Student: The target is DNA protection during starvation protein: METSDMTNTQTTPATAANPDVAAATAQFLTPVVLGLQALAVNGKQAHWNVRGANFIAIHELLDSVVANAQAGADQAAERIVALGLPIDARVGTVAQKTSSAVPAGFTQWDALIRNVISDMDTVIADTQAAIEGLDEFDLTSQDIAIGIKESLEKDRWFLFAHLAE

The starting binder is a nanobody: QVQLVETGGGLVQPGGSLRLSCTASGFSIITKVMTWYRQAPGKQRELVAVITSRRGTTNYTDSVRGRFTISRDNTKNMVYLQMNSLKPEDTAVYYCNVLGGDSWGQGTQVTVSS

Here is the predicted structure of the unmutated complex.
């Protein structure tokens, strides 16, 4: 163990969190941040390139998906930072660590909805893993992940309802 | 008395595999979140992997994700780290612990070198 400055014990620590707990929390939340950032980018791609029946409804719904993904990413990333750790969600990092079913070109609404739901399900799975992992040592971060999952599942329902008979 | 004994380290060529074992004594791991850390010379100790107690949920630092697998055997009071596709950057002393625990074993040396 390295001894830090022993000459002044009155300094305010940077965080109240145990560093080991913070590191474990960051391991669970980082995939959620990256997945939500990817969903925002690829959701916007889908928003621009959707074609076919129900265009305006799907076009606008996808923009809500993007906004909600961005809000969730911010909540998870800021939790990591509040625990004293940096987040690396630069575009290169997101591209390296995530993948997407959303294609580059014009795509019919029904196929595109399935592609976006596939991307969302990946993020939902990572978010569920975070909920389960954080249960035993960081309930505050768990609560954030629970809220993110709830938001993702609501958006998923809205998208899937277009496919339902 | 809480003790953690790490074994299974050694010298291995890049691309090789090792399986590390951690034997806990003086407490039961069944209710504990268990971890593996590593420390390279001159570097800070780094959390490598975590496994929770109730659900067995795992996570990893990005540099080892997809290559390393943490597991536990609660009946033997043991934790494992399967290390595949080893790289020179994985060279370090590896330690297991309870998440947030103060008691450290001597660790086990992993050296990845041609």
């Amino acid at each position: 163990m390295e001894t830090s400055d022993m000459t002044n014990t009155q300094t305010t620590p940077a965080t109240a969190a145990n560093p080991d707990v913070a590191a474990a929390t960051a391991q669970f939340l980082t995939p959620v941040v990256l997945g939500l950032q990817a969903l925002a980018v690829n959701g916007k791609q889908a928003h621009w390139n959707v074609r076919g029946a129900n265009f305006i409804a799907i076009h606008e719904l996808l923009d809500s998906v993007v906004a909600n993904a961005q809000a969730g990413a911010d909540q998870a990333a800021e939790r990591i930072v509040a625990l004293g750790l940096p987040i690396d969600a630069r575009v290169g990092t997101v591209a390296q660590k995530t993948s997407s079913a959303v294609p580059a070109g014009f795509t019919q609404w029904d196929a595109l909805i399935r592609n976006v739901i596939s991307d969302m399900d990946t993020v939902i799975a990572d978010t569920q893993a975070a909920i389960e992992g954080l249960d035993e040592f960081d309930l505050t971060s768990q609560d954030i992940a629970i809220g993110i999952k709830e938001s993702l599942e609501k958006d998923r329902w809205f998208l899937f309802a277009h496919l339902a008979e | 008395q809480v003790q953690l004994v790490e074994t299974g380290g050694g010298l291995v060529q890049p691309g090789g595999s090792l399986r590390l074992s951690c034997t806990a004594s003086g407490f039961s791991i069944i209710t504990k979140v268990m971890t593996w850390y590593r420390q390279a010379p001159g570097k800070q100790r780094e959390l490598v992997a975590v496994i929770t107690s109730r659900r067995g949920t795992t996570n990893y630092t990005d540099s080892v994700r997809g290559r390393f697998t943490i597991s536990r055997d609660n009946t033997k009071n043991m934790v494992y780290l399967q290390m595949n596709s080893l790289k020179p950057e994985d060279t370090a002393v590896y330690y297991c612990n309870v998440l947030g625990g103060d008691s450290w074993g001597q660790g086990t040396q992993v050296t990845v070198s041609s």

How does it sit on the target?

Tutor: Both structures and binding outcomes here are computed predictions, not measurements. Numbering runs sequentially along each chain, without an antibody scheme.

The binder covers a mostly helical patch. Its CDR2 loop stretches from target Gln27 and Phe28 to target Glu132, Gly133, Asp135 and Glu136. Val33 in CDR1 and Leu99 in CDR3 meet target Phe137. In the framework, Tyr37 hydrogen-bonds to target Asp20, and Leu47 lies against target Ala23, Ala24 and Gln27. This design is our first reference.

Student: Ser53 in CDR2 hydrogen-bonds to target Glu136, and Leu99 rests on target Asp20, Val21, Ala24 and Phe137. Is S53T/L99W likely to strengthen binding?

Tutor: No, it probably weakens it greatly. No reliable binding arrangement emerges. Tryptophan may be too bulky for the leucine's site, though the two mutations cannot be separated.

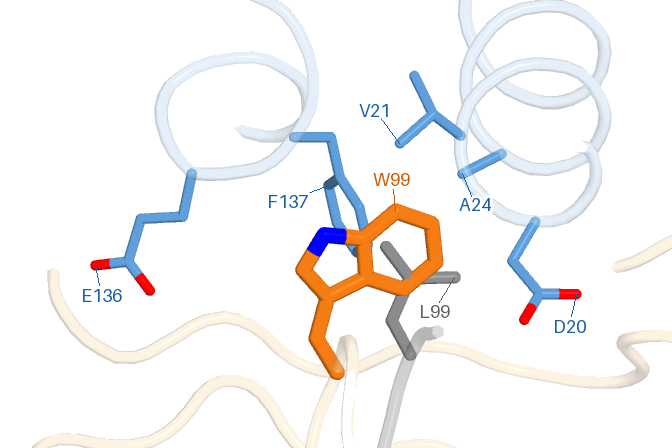
L99W beside target Asp20, Val21, Ala24 and Phe137, with the old side chain gray, the new one orange and target residues blue. Each close-up shows one of several predicted models, with close polar atoms joined by dashes; the text follows the consensus of the predictions, so the two can differ.

Student: Gly100 in CDR3 only grazes target Asn18 and Asp20. Might S53G/G100S, which also removes the serine facing target Glu136, be expected to bind more poorly?

Tutor: No, it should bind better, and it becomes the reference. Gly53 keeps a backbone hydrogen bond to target Glu136, and Ser100 gains a hydrogen bond to target Asn18. That new bond may help, as may glycine's freedom to let the loop settle.

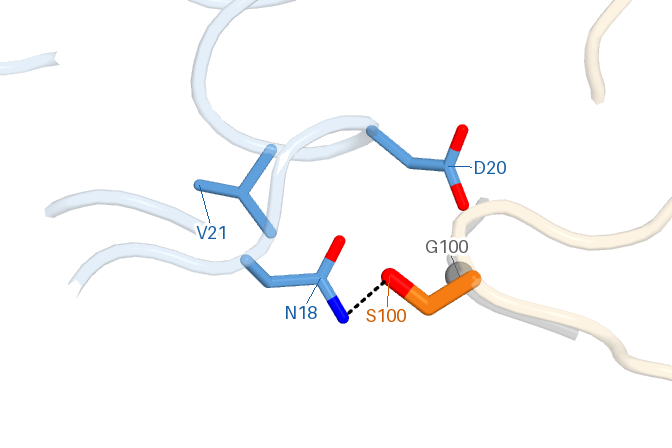
G100S with target Asn18, Asp20 and Val21.

Student: Thr57 in CDR2 lies against target Phe28 and Gly133. Could T57V give a tighter hold?

Tutor: Yes, a tighter hold is predicted, and T57V is carried forward. Val57 keeps both contacts and also reaches target Glu132. Swapping a hydroxyl for a methyl preserves the branched shape and probably suits the nonpolar surface of the neighbouring aromatic ring.

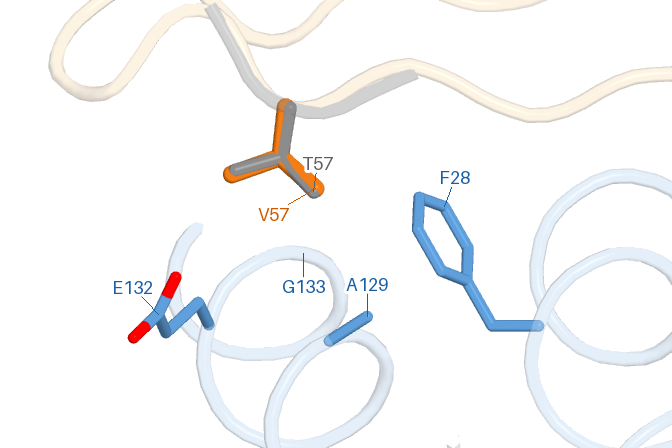
T57V among target Phe28, Ala129, Glu132 and Gly133.

Student: In CDR2, Arg54 leans on target Glu136 and Arg55 on target Glu132, and both make backbone hydrogen bonds to that Glu136. Is R54N/R55H likely to strengthen binding?

Tutor: No, it probably weakens it. Asn54 and His55 keep those contacts, so the contacts don't explain the decline. Losing positive charge beside an acidic patch might.

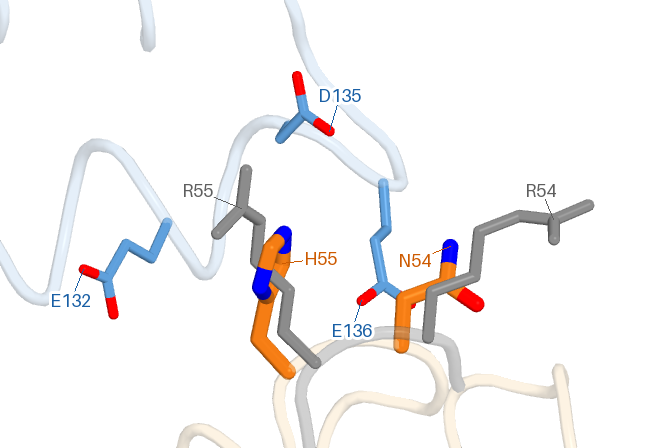
R54N/R55H near target Glu132, Asp135 and Glu136.

Student: Thr52 in CDR2 touches target Gly133 and Glu136, while Leu99 now covers target Asp20, Ala24 and Phe137. Might T52K/L99V be expected to bind more poorly?

Tutor: Yes, much poorer binding is expected, and the binder's placement becomes uncertain. Lysine may not fit so close to the helix, or valine may fall short of the surface leucine reaches.

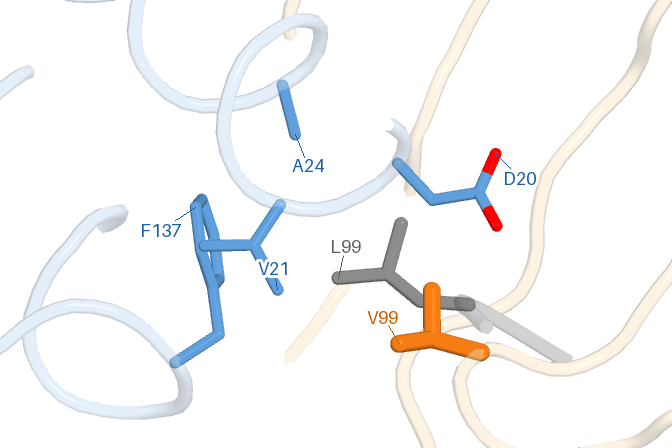
L99V laid onto the reference's pose, with target Asp20, Val21, Ala24 and Phe137.

Student: Gly53 and Arg55 form backbone hydrogen bonds to target Glu136, and Arg55 also contacts target Glu132. Could G53R/R55N tighten the hold?

Tutor: No, the predicted hold is looser. Arg53 keeps its backbone bond and rests on target Glu136, but Asn55 loses both of its predecessor's interactions and merely brushes that residue. Net charge is unchanged, which suggests that the arginine's location matters.

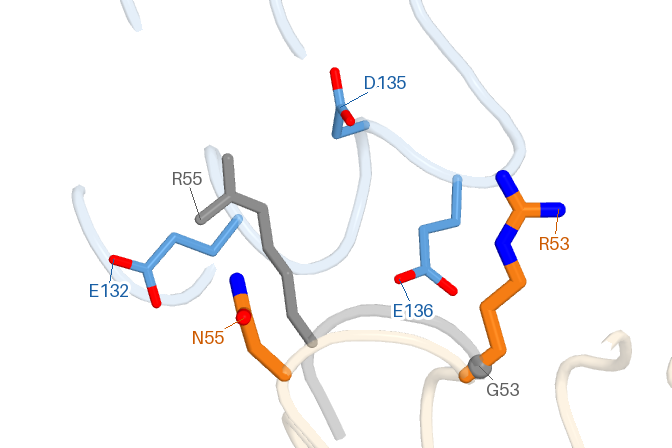
G53R/R55N with target Glu132, Asp135 and Glu136.

Student: Val33 sits against target Phe137, and Val50 in CDR2 against target Phe28. Is V33R/V50F likely to strengthen binding?

Tutor: No, it is predicted to weaken it severely, leaving no dependable complex to inspect. Both valines face aromatic rings, where a long charged side chain or another ring could cause crowding.

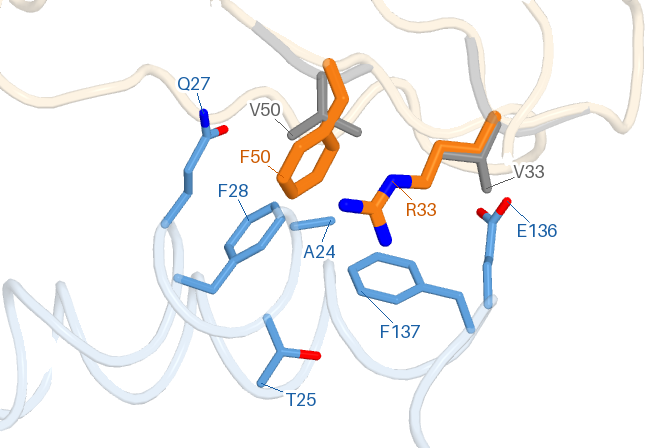
V33R/V50F laid onto the reference's pose, near target Gln27, Phe28, Glu136 and Phe137.

Student: Asn59 in CDR2 touches target Gln27 and Phe28 and hydrogen-bonds to the former's backbone, while Ser100 bonds to target Asn18. Might N59L/S100K be expected to bind more poorly?

Tutor: Yes, far poorer binding is expected. Leu59 still touches the same pair, and Lys100 lies against target Asn18 and Val21, but both hydrogen bonds disappear. Val50 also leaves target Phe28. The new contacts apparently cannot repay these losses.

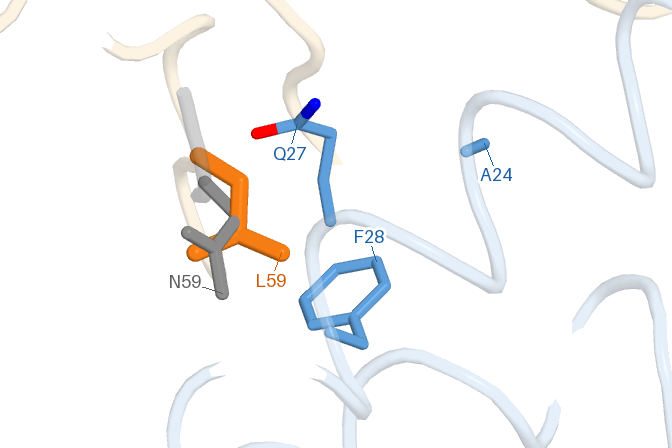
N59L beside target Ala24, Gln27 and Phe28.

Student: Val50 and Asn59 share target Phe28, with Asn59 also bonding to target Gln27. Could V50Y/N59M give a tighter hold?

Tutor: No, a much looser one is predicted. The modelled complex is too uncertain to assign contacts, but two larger side chains may overfill the space around that ring.

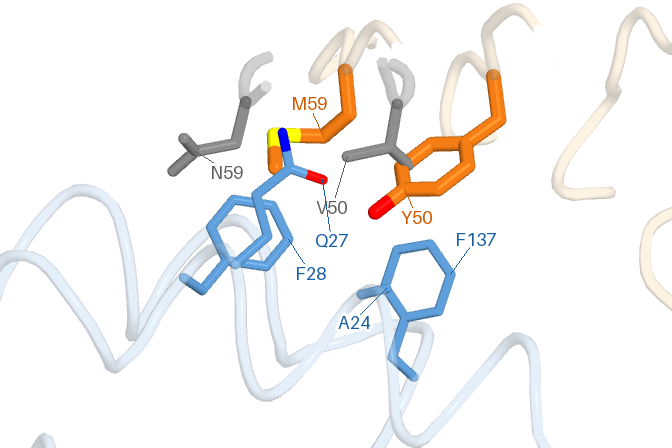
V50Y/N59M with target Ala24, Gln27, Phe28 and Phe137.

Student: Gly53 and Arg54 make backbone hydrogen bonds to target Glu136, which Arg54 also lies against. Is G53N/R54Y likely to strengthen binding?

Tutor: No, it probably weakens it sharply. Asn53 retains its bond, but Tyr54 loses its own and hardly reaches the glutamate. A neutral ring may suit this acidic spot less well than a flexible positive chain, though replacing glycine could also contribute.

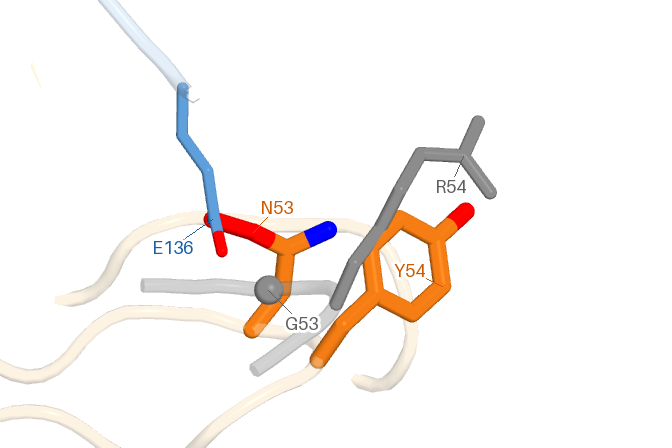
G53N/R54Y next to target Glu136.

Student: Thr52 meets target Gly133 and Glu136, and Leu99 meets target Asp20, Ala24 and Phe137. Might T52S/L99A be expected to bind more poorly?

Tutor: Yes, it should bind far more poorly, and it finds no convincing placement. Both mutations trim away carbon atoms, which plausibly leaves gaps in the interface.

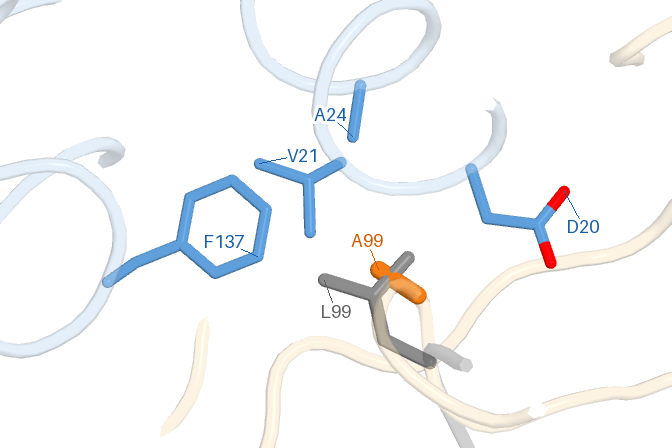
L99A facing target Asp20, Val21, Ala24 and Phe137.

Student: Asn59 bonds to the backbone of target Gln27 and touches target Phe28. Could N59Q alone tighten the hold?

Tutor: No, the computed hold is much looser. Gln59 hydrogen-bonds to target Gln27 and still touches the ring, but the original backbone bond is gone and the binder shifts. Tyr37 loses its bond to target Asp20, and Leu47 leaves target Ala23 and Ala24. In this sequence, the extra length may unsettle the framework contacts.

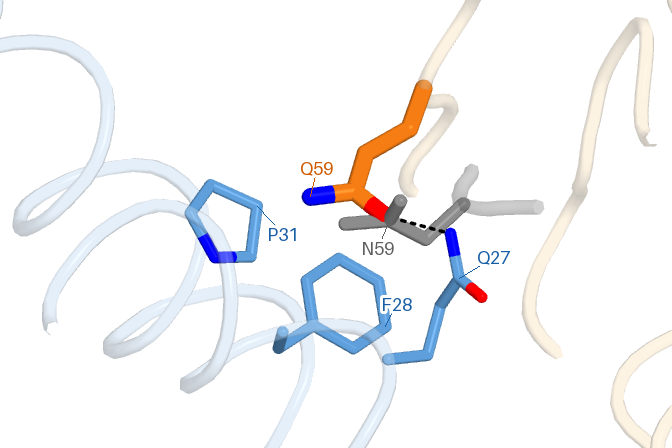
N59Q with target Gln27, Phe28 and Pro31.

Student: Val33 contacts target Phe137, and Val57 contacts target Phe28, Glu132 and Gly133. Is V33Y/V57K likely to strengthen binding?

Tutor: No, much weaker binding is predicted, without a trustworthy structure. Tyrosine may be too large, and lysine may put a charge against a nonpolar surface despite the glutamate nearby.

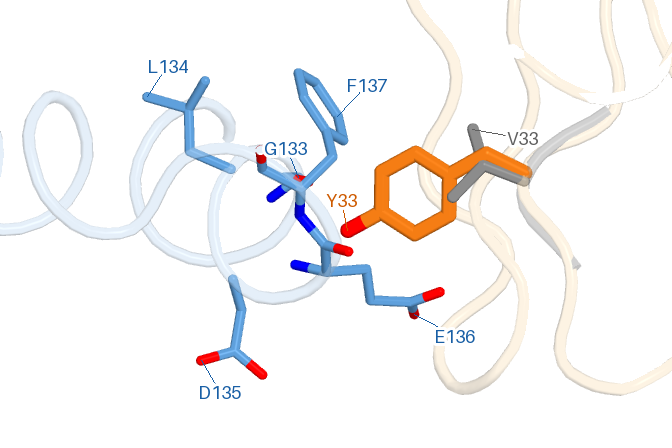
V33Y laid onto the reference's pose, beside target Gly133, Glu136 and Phe137.

Student: With Val33 on target Phe137 and Asn59 on target Gln27 and Phe28, might V33P/N59Q be expected to bind more poorly?

Tutor: Yes, poorer binding is expected, though the drop is smaller than with N59Q alone. Both new residues keep those neighbours, but Gln59 lacks asparagine's hydrogen bond, and Leu47 no longer nestles against target Ala24 and Gln27. These losses may outweigh a new salt bridge from Arg55 to target Glu132.

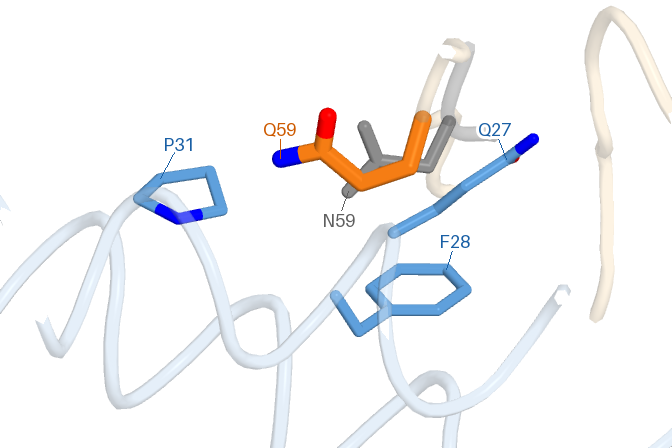
N59Q in the V33P/N59Q mutant, near target Gln27, Phe28 and Pro31.

Student: Arg55 engages target Glu132 and Glu136, and Leu99 rests on target Asp20, Ala24 and Phe137. Could R55L/L99Y give a tighter hold?

Tutor: No, a far looser hold is predicted, with no clear docking position. Removing a charge near the glutamates could hurt, as could forcing a ring into the leucine's space.

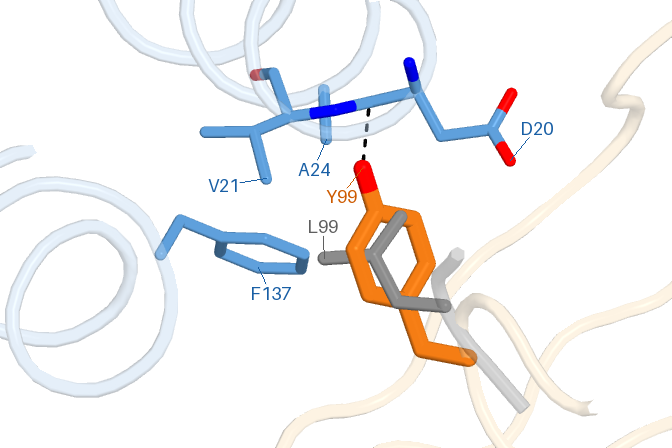
L99Y among target Asp20, Val21, Ala24 and Phe137.

Student: Arg54 lies against target Glu136 and makes a backbone hydrogen bond to it. Is R54K likely to strengthen binding?

Tutor: No, it is probably neutral, so the reference stays. Lys54 makes the same contacts, and one long, positive side chain seems able to stand in for the other.

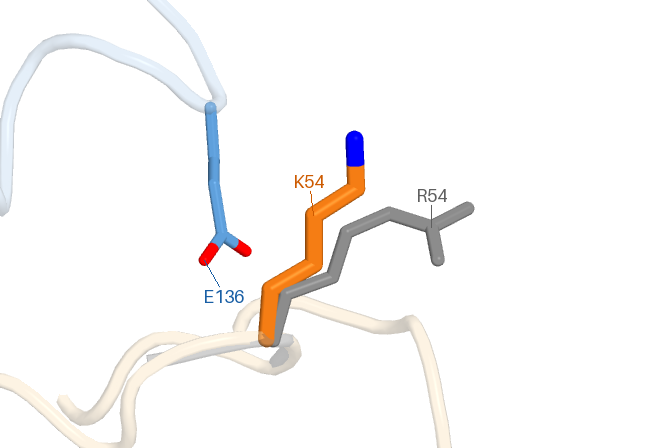
R54K beside target Glu136.

Student: Val50 touches target Phe28, and Arg55 touches target Glu132 and bonds to target Glu136. Might V50S/R55H be expected to bind more poorly?

Tutor: Yes, much poorer binding is expected, and the new contacts cannot be read reliably. Serine offers the ring less nonpolar surface, and histidine is mostly uncharged, so either could be responsible.

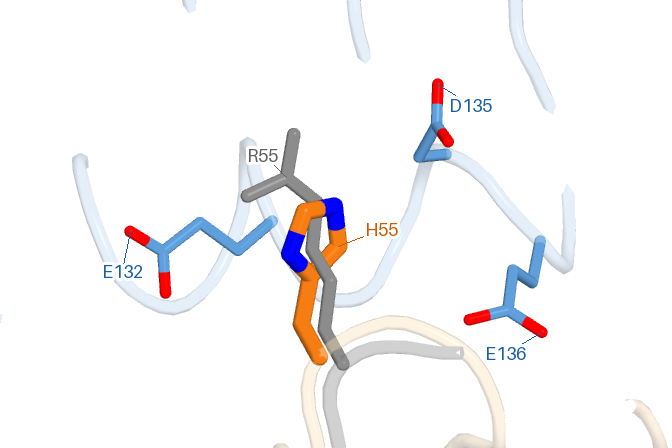
R55H near target Glu132, Asp135 and Glu136.

Student: Arg54 sits on target Glu136, and Asn59 on target Gln27 and Phe28. Could R54K/N59Q tighten the hold?

Tutor: Yes, a tighter hold is predicted, and this mutant becomes the reference. Lys54 preserves arginine's contacts, Gln59 touches both neighbours without asparagine's hydrogen bond, and Val33 gains contact with target Glu136. These small changes don't explain why a neutral mutation and a very damaging one help together. Their effects evidently depend on each other.

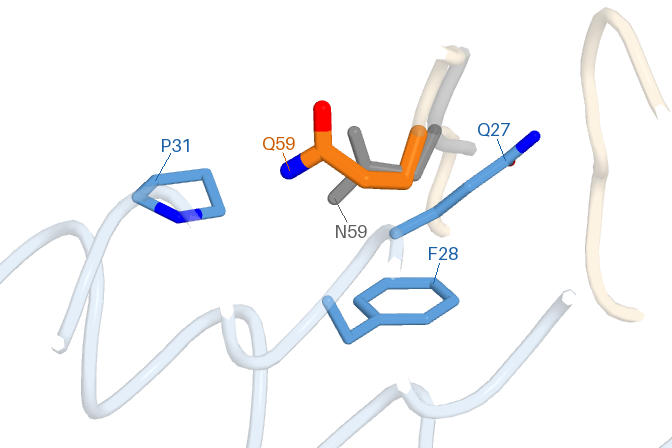
N59Q in the R54K/N59Q mutant, with target Gln27, Phe28 and Pro31.

Student: Which design comes out best overall?

Tutor: The one carrying S53G/R54K/T57V/N59Q/G100S. Its interface is modelled with confidence, and it is predicted to bind far better than the start.

Its sequence is: QVQLVETGGGLVQPGGSLRLSCTASGFSIITKVMTWYRQAPGKQRELVAVITGKRGVTQYTDSVRGRFTISRDNTKNMVYLQMNSLKPEDTAVYYCNVLSGDSWGQGTQVTVSS

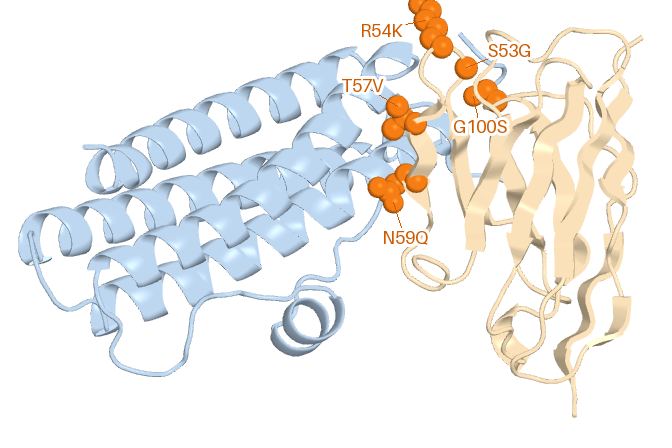
The whole final complex, with the target pale blue, the binder pale orange and side chains that differ from the start as orange spheres.

Student: What does this target want from a binder?

Tutor: The predictions favor modestly sized nonpolar side chains at the centre: Val50 and Val57 against target Phe28, and Leu99 against target Ala24 and Phe137. Valine at 57 has the clearest support, because it helps as a lone mutation.

Beside the target's acidic stretch, they favor Gly53 followed by positive side chains at 54 and 55. All three make backbone hydrogen bonds to target Glu136, and in the final design Arg55 forms a salt bridge with target Asp135. Across the interface, the small polar Ser100 bonds to target Asn18, while framework Tyr37 and Leu47 hold the helix bearing target Asp20 and Gln27. Binder position 59 seems to suit an amide, with glutamine favored only alongside Lys54.

They disfavor losing the positive charge at binder positions 54 and 55, and enlarging or shrinking Val50, Thr52 or Leu99, or enlarging Val33. Those warnings all come from paired mutations, so they mark sensitive regions without fixing the blame on any one residue.